A tryptophan on a helix of this bacterial Toll/interleukin-1 receptor domain-containing protein is the landmark of the site considered here, and the binder is a nanobody. Every structure and outcome below comes from computation, with no experimental measurement behind it.

Target: MKVFISHAHQDETLARKVAAVLEADGLDVWDGSEIVPGENWAEKISQALKESEAMVVLLTPDALSNNWVRREIEYALSNKAYSKRLIPVLVGLPEDIPAENIPWILRHMKMINLPQHGMIEEEIQQIAEALKEVA

Starting nanobody: QVQLQESGGGLVQAGGSLRLSCAASGTLLGISAMGWYRQAPGKEREFVAAIIRNGFANYADSVKGRFTISRDNAKNTVYLQMNSLKPEDTAVYYCAVEDIYFEDWTIKTYWGQGTQVTVSS

Backbone model:
């Protein structure tokens, strides 16, 4: 299963931690770290979306204000390959993202809650467990 | 603007079945989720089931295995097949539609007027 991690640039440290845990579990993960300076990053993102079949979305205030993260979520919700393999991950405290800014379709996908940045690997492992259940 | 027309409620004995329908009139412009909430007397409205355009469905734990949601995209109509009904399922069932515009992250939610489901013991 190839997994796309959708995240804002500001959250790339957390995204790499999540990727490392998922890769340790044998998943093939794309988190944007493979883009070399000078490459067309929009084309690389588009190719990764087409090649992936699951998405983990790191929901932070930065992510929801990011046009690319929004487009990636739209792609996943529109594509049958992703339809049950979209794992929303709320990062931070519930008050950091008002409930009216999270569509009910995402809220009812049994969101994973990671209450703080820099959290321990055991909490991140919940994402790997969720992906295995939908595989 | 979108209007929702619910039908199919009623009185049924425990163990029985009902099928709810909800037709959406008007234009849905984004990715839409259609589904059902319910509210029993003296309780808060609770999620029952939802389905998106591509057929992916999600259910509350209390109804999994007994209720099946489906939609007809050409008619913008959502259906809820309710089997093995229990007195605890007695509630007003509300159709809901959420239309999401990803360009500006606009979320519009539409509610029906509700249809009564009563399950006698």

Residues are numbered sequentially along each chain, rather than by an antibody scheme. Each design mutates the parent sequence, meaning the best binder so far, and is compared with it.

What does F102→L do in the binder's CDR3?

Prediction: The design ranks far worse. F102 lies against target R70, I73, E74 and L77, whereas the leucine variant has no reliable pose. A flat ring probably covers this helix face in a way that a smaller, branched side chain cannot.

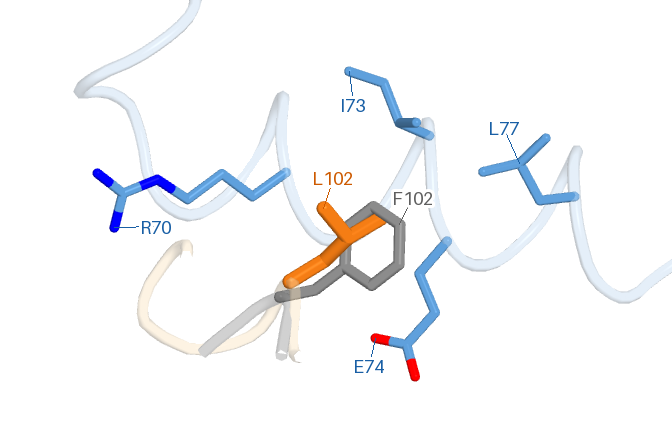
F102→L beside target R70, I73, E74 and L77, with the old side chain gray, the new one orange and target residues blue. Only one of the repeated predictions is pictured each time, with dashes for its possible hydrogen bonds; a bond that most other predictions lack is treated as absent in the text.

How does I100→L, also in CDR3, fare?

Prediction: It is computed to be strongly unfavorable. I100 rests on target P103, and with leucine the complex becomes uncertain. The two side chains are equally large and similarly hydrophobic, so the position of the branch may matter for packing or loop shape.

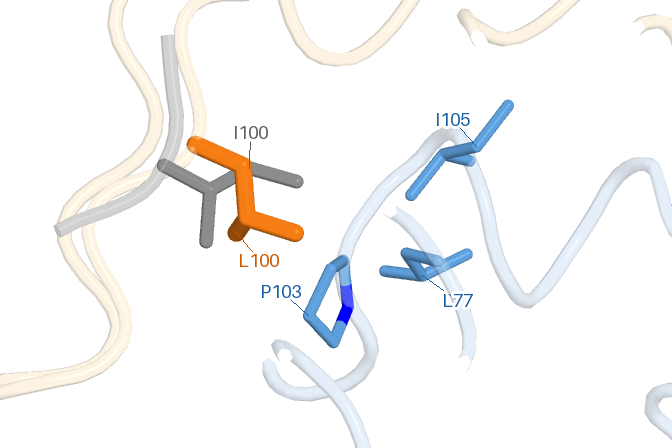
I100→L near target L77, P103 and I105.

What follows from I52→H + E98→K, in CDR2 and CDR3?

Prediction: Much weaker binding is predicted, with no dependable pose. I52 touches the hydrophobic target residues L77 and I105, while E98 hydrogen-bonds to both the side chain and backbone of target W104. Histidine adds polarity and lysine cannot accept hydrogen bonds, so either could be responsible.

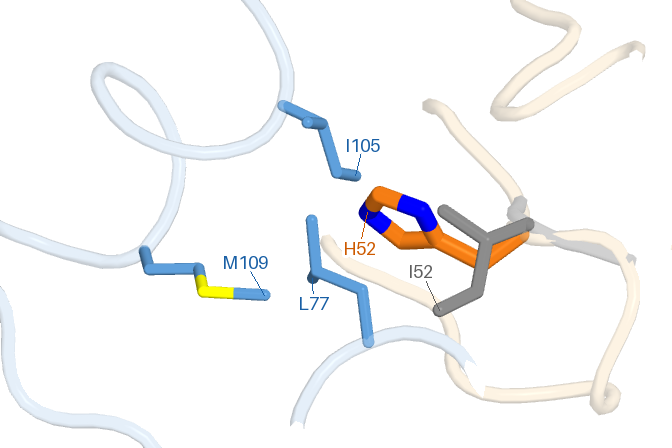
I52→H, laid onto the parent's pose, with target L77, I105 and M109.

What about G35→D + F56→W, in CDR1 and CDR2?

Prediction: The pair ranks far worse and cannot be placed confidently. G35 grazes target W104, and F56 packs against target S83, K84 and M109. A charge beside the tryptophan may be costly, as may a larger ring at binder position 56.

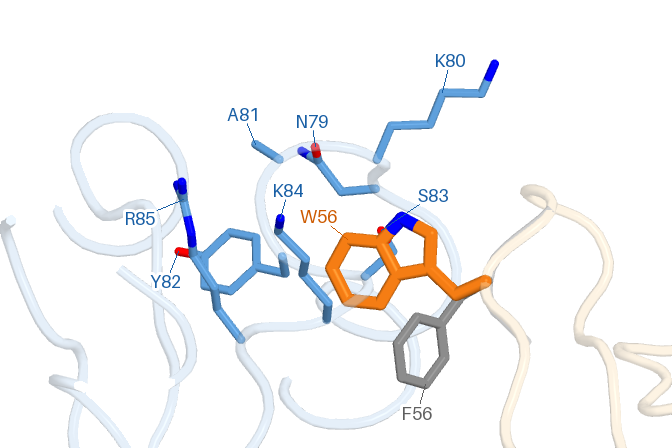
F56→W, laid onto the parent's pose, near target K80, S83 and K84.

How does I31→T + R53→N, in CDR1 and CDR2, compare?

Prediction: The ranking is essentially unchanged, and the parent stays. T31 trades isoleucine's packing on target E74 and L77 for a hydrogen bond to target S78. R53 has no steady partner, N53 only brushes target L77, and binder N54 gains packing there. The gains and losses plausibly cancel.

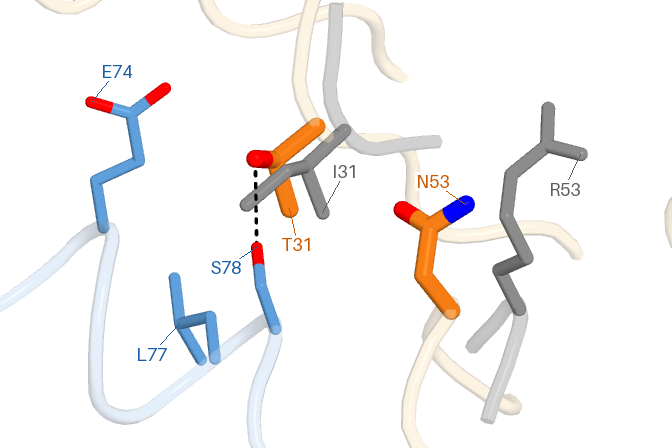
I31→T + R53→N with target E74, L77 and S78.

What happens with N54→W + W105→T, in CDR2 and CDR3?

Prediction: The design is computed to be highly unfavorable, and its pose is unresolved. N54 hydrogen-bonds to the backbone of target L77. Binder W105 spans target L64, R70, I73 and P103 and hydrogen-bonds to the backbone of target N101. Threonine is too small to cover that surface, though the bulk added at binder position 54 may also hurt.

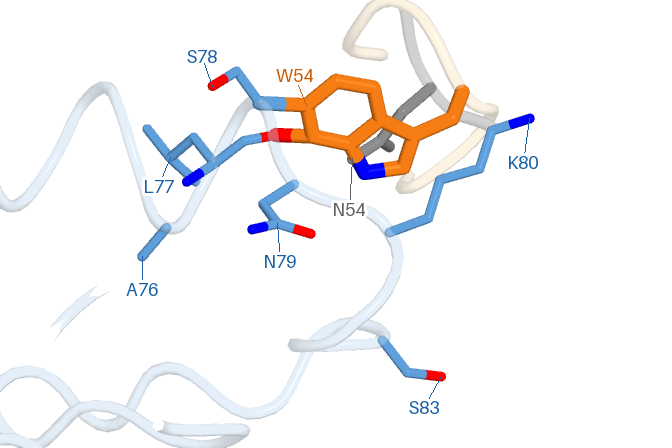
N54→W near target L77, S78, K80 and S83.

Where does A33→N + D104→Y, in CDR1 and CDR3, rank?

Prediction: It ranks far worse, without a trustworthy complex. Binder A33 sits against target W104, where a larger, polar group may fit poorly. Binder D104 has only marginal contact with target R70, but replacing it could disturb the loop.

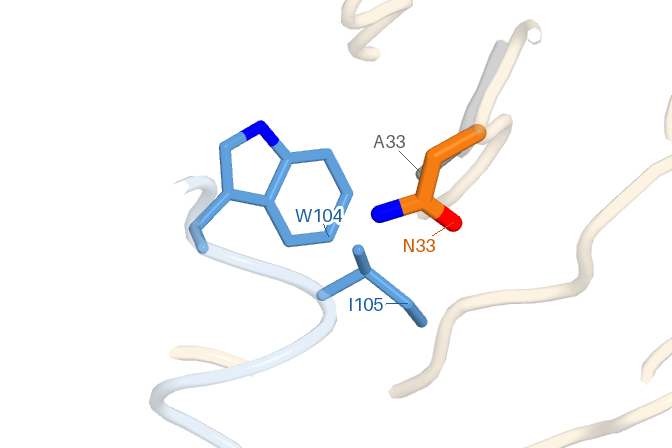
A33→N beside target W104 and I105.

What is the effect of F56→L + I100→Y, in CDR2 and CDR3?

Prediction: This variant is predicted to bind much more weakly, and its placement is uncertain. It gives up the ring against target S83, K84 and M109 and puts a bulky one where isoleucine meets target P103. The earlier sensitivity of binder position 100 makes tyrosine a suspect, without clearing leucine.

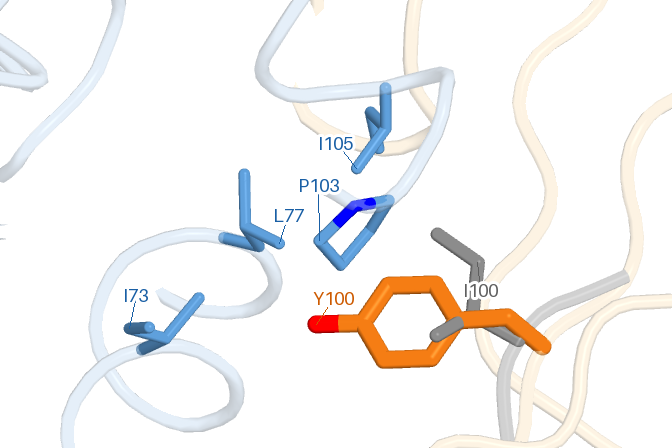
I100→Y near target I73, L77, P103 and I105.

What does T109→H do late in CDR3?

Prediction: The design ranks better and becomes the parent sequence. Threonine has no steady target contact, while binder H109 packs against target W104. Its ring probably gives the tryptophan a broad partner, outweighing the contact that binder A50 loses with the same residue.

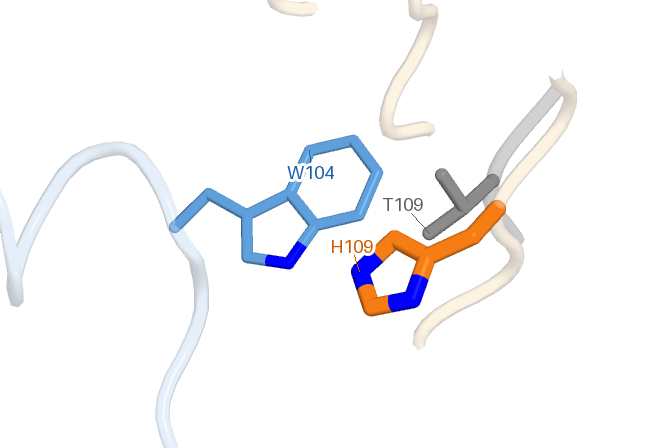
T109→H beside target W104.

How does F56→Q + F102→D, in CDR2 and CDR3, fare?

Prediction: It is computed to be very unfavorable, with no convincing pose. Polar groups replace the rings that lie against target M109 and the helix carrying target I73 and L77. Aspartate might pair with target R70, but it also approaches target E74 and offers little hydrophobic surface.

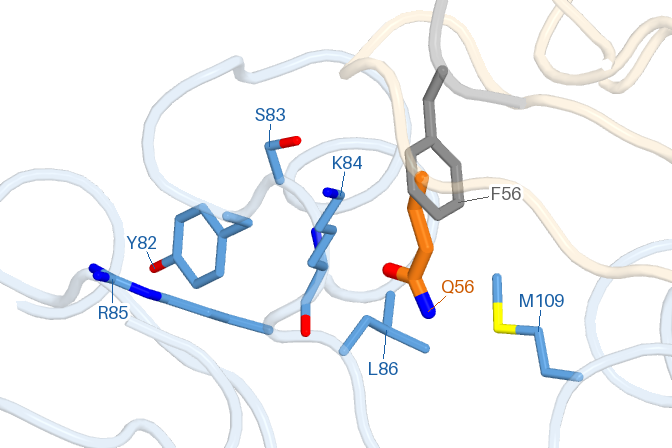
F56→Q near target S83, K84 and M109.

What comes of A96→Y + I107→V in CDR3?

Prediction: The ranking is far worse, and the binding mode is unclear. A96 touches target W104, so tyrosine may crowd it. Binder I107 packs against target N101 and P103, which the shorter valine may reach less well.

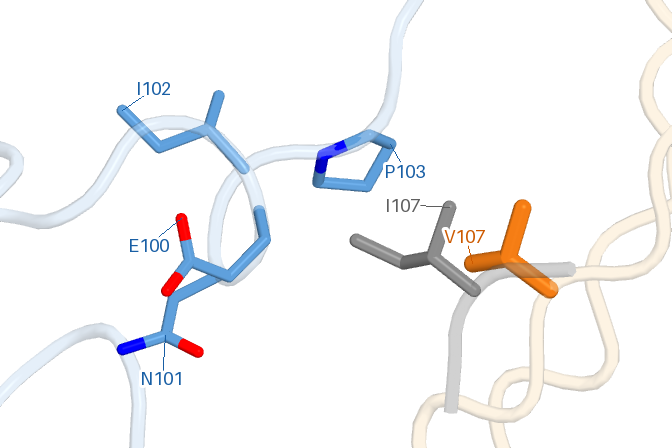
I107→V with target N101, I102 and P103.

What about N54→K + F102→L, in CDR2 and CDR3?

Prediction: Binding is predicted to be much weaker, again without a reliable pose. Lysine removes the amide of N54, which hydrogen-bonds to target S83 and the backbone of target L77. F102→L is damaging alone in the starting nanobody, so this says little about lysine.

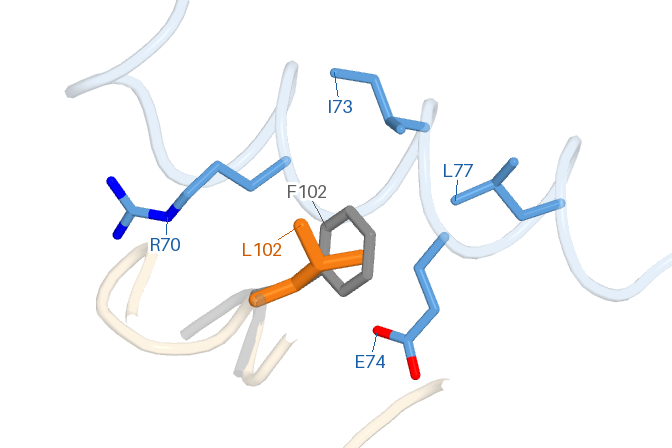
F102→L against target R70, I73, E74 and L77.

How does I52→L + W105→F, in CDR2 and CDR3, compare?

Prediction: It ranks far worse, and the complex is poorly defined. Leucine keeps a hydrophobic group for target L77 and I105, though of a different shape. Phenylalanine offers less ring surface for target L64, R70, I73 and P103, and lacks the NH to bond with the backbone of target N101.

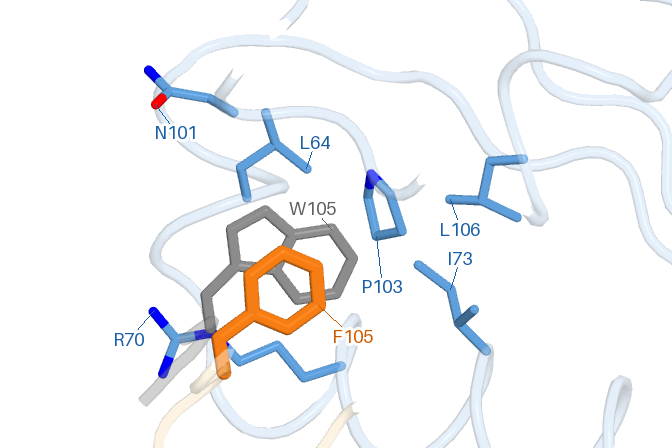
W105→F among target L64, R70, I73, N101 and P103.

What follows from F102→M + H109→S in CDR3?

Prediction: The pair is computed to be strongly unfavorable. M102 touches target E74 and makes a backbone hydrogen bond to target R70, but loses phenylalanine's packing on target R70, I73 and L77. S109 drops the contact with target W104, and binder E98 loses a hydrogen bond to the backbone of target I105. Contacts regained by binder F47, A50 and N58 apparently fail to compensate.

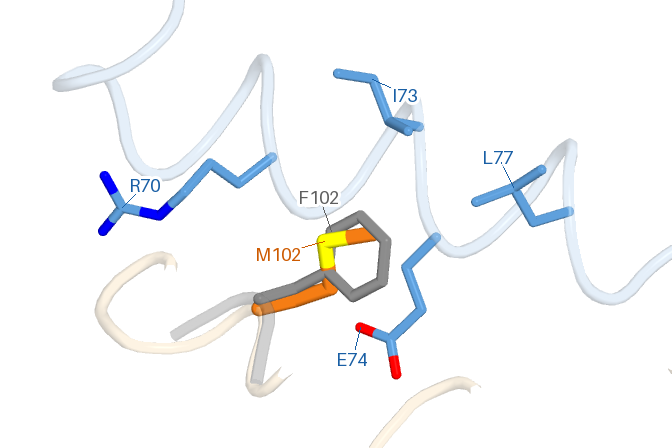
F102→M with target R70, I73, E74 and L77.

What does F102→Y do in CDR3?

Prediction: It ranks far worse, with no confident placement. Tyrosine only adds a hydroxyl to the ring lying on target R70, I73, E74 and L77. Aromaticity is therefore not enough, and the ring's tip may lack room or a polar partner.

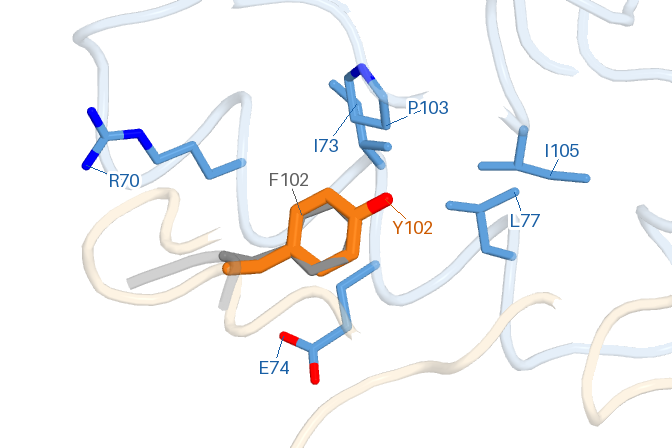
F102→Y near target R70, I73, E74, L77 and P103.

Where does I31→S + F102→M, in CDR1 and CDR3, rank?

Prediction: It ranks far worse and yields no dependable complex. Both I31 and F102 touch target E74, so the pair thins the packing along one helix. Since threonine is tolerated at binder position 31 in an earlier pair, methionine is the likelier cause.

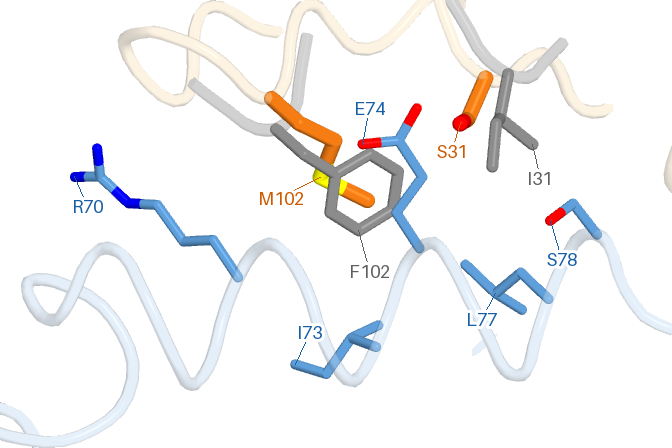
I31→S + F102→M near target R70, I73, E74, L77 and S78.

What is the effect of I52→L + E103→D, in CDR2 and CDR3?

Prediction: The design is predicted to bind more tightly, and both mutations carry forward. L52 keeps the packing on target L77 and I105, and D103 keeps a backbone hydrogen bond to target R70. Binder N54 gains contact with target S78 and K80, and binder N58 hydrogen-bonds to the backbone of target H108. CDR2 may sit better, although neither mutation can be credited alone. Leucine's acceptance here points to W105→F as the earlier problem.

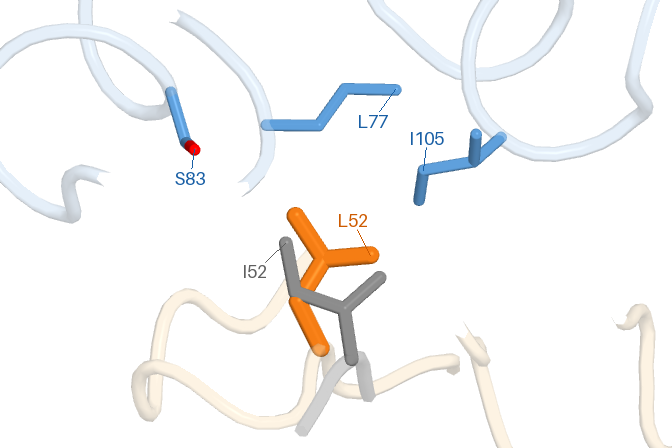
I52→L with target L77, S83 and I105.

How does L29→S + N58→V, in CDR1 and CDR2, fare?

Prediction: It is computed to be favorable and becomes the parent sequence. V58 exchanges the hydrogen bond to the backbone of target H108 for packing against that residue, and binder F102 gains a backbone hydrogen bond to target R71. Neither L29 nor S29 has a steady target contact, so the contacts do not explain any contribution from serine.

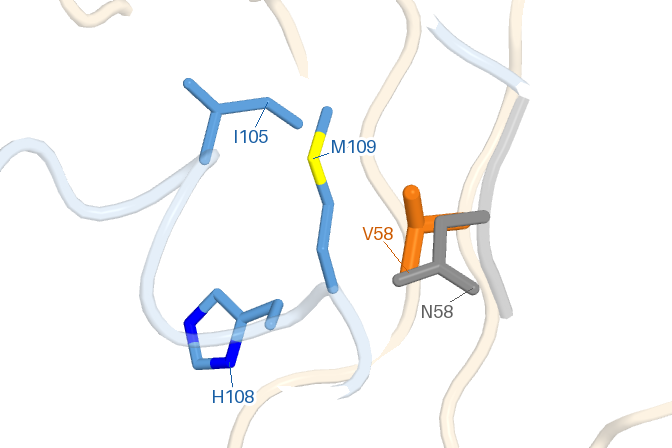
N58→V near target I105, H108 and M109.

This design is the overall best. It carries L29→S + I52→L + N58→V + E103→D + T109→H, ranks far better than the start and has a confidently modelled interface.

Final nanobody: QVQLQESGGGLVQAGGSLRLSCAASGTLSGISAMGWYRQAPGKEREFVAAILRNGFAVYADSVKGRFTISRDNAKNTVYLQMNSLKPEDTAVYYCAVEDIYFDDWTIKHYWGQGTQVTVSS

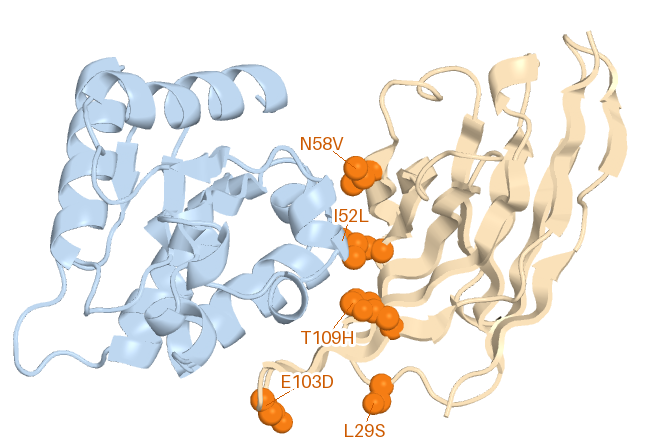
The final complex, with the target pale blue, the binder pale orange and side chains that differ from the start as orange spheres.

The predictions favor a binder that surrounds target W104. Histidine at binder position 109 is the one improvement isolated by a single mutation. It joins binder Y37, A96 and W111, and E98, which supplies hydrogen bonds. On the helix bearing target R70, I73 and E74, the predictions favor phenylalanine at binder position 102, where both leucine and tyrosine rank far worse. Against target P103, they favor isoleucine over leucine at binder position 100.

Evidence from paired mutations is less decisive. It supports the binder's large, hydrogen-bonding W105, an aliphatic L52 against target L77 and I105, an amide at N54, a ring at F56 and valine at position 58 against target H108. Binder D103 forms a salt bridge with target R71 in the final model. The predictions argue against bulk or polarity at binder A33, G35 and A96, against reversing the charge of E98, and against assuming that a similar side chain can replace a closely packed one in CDR3.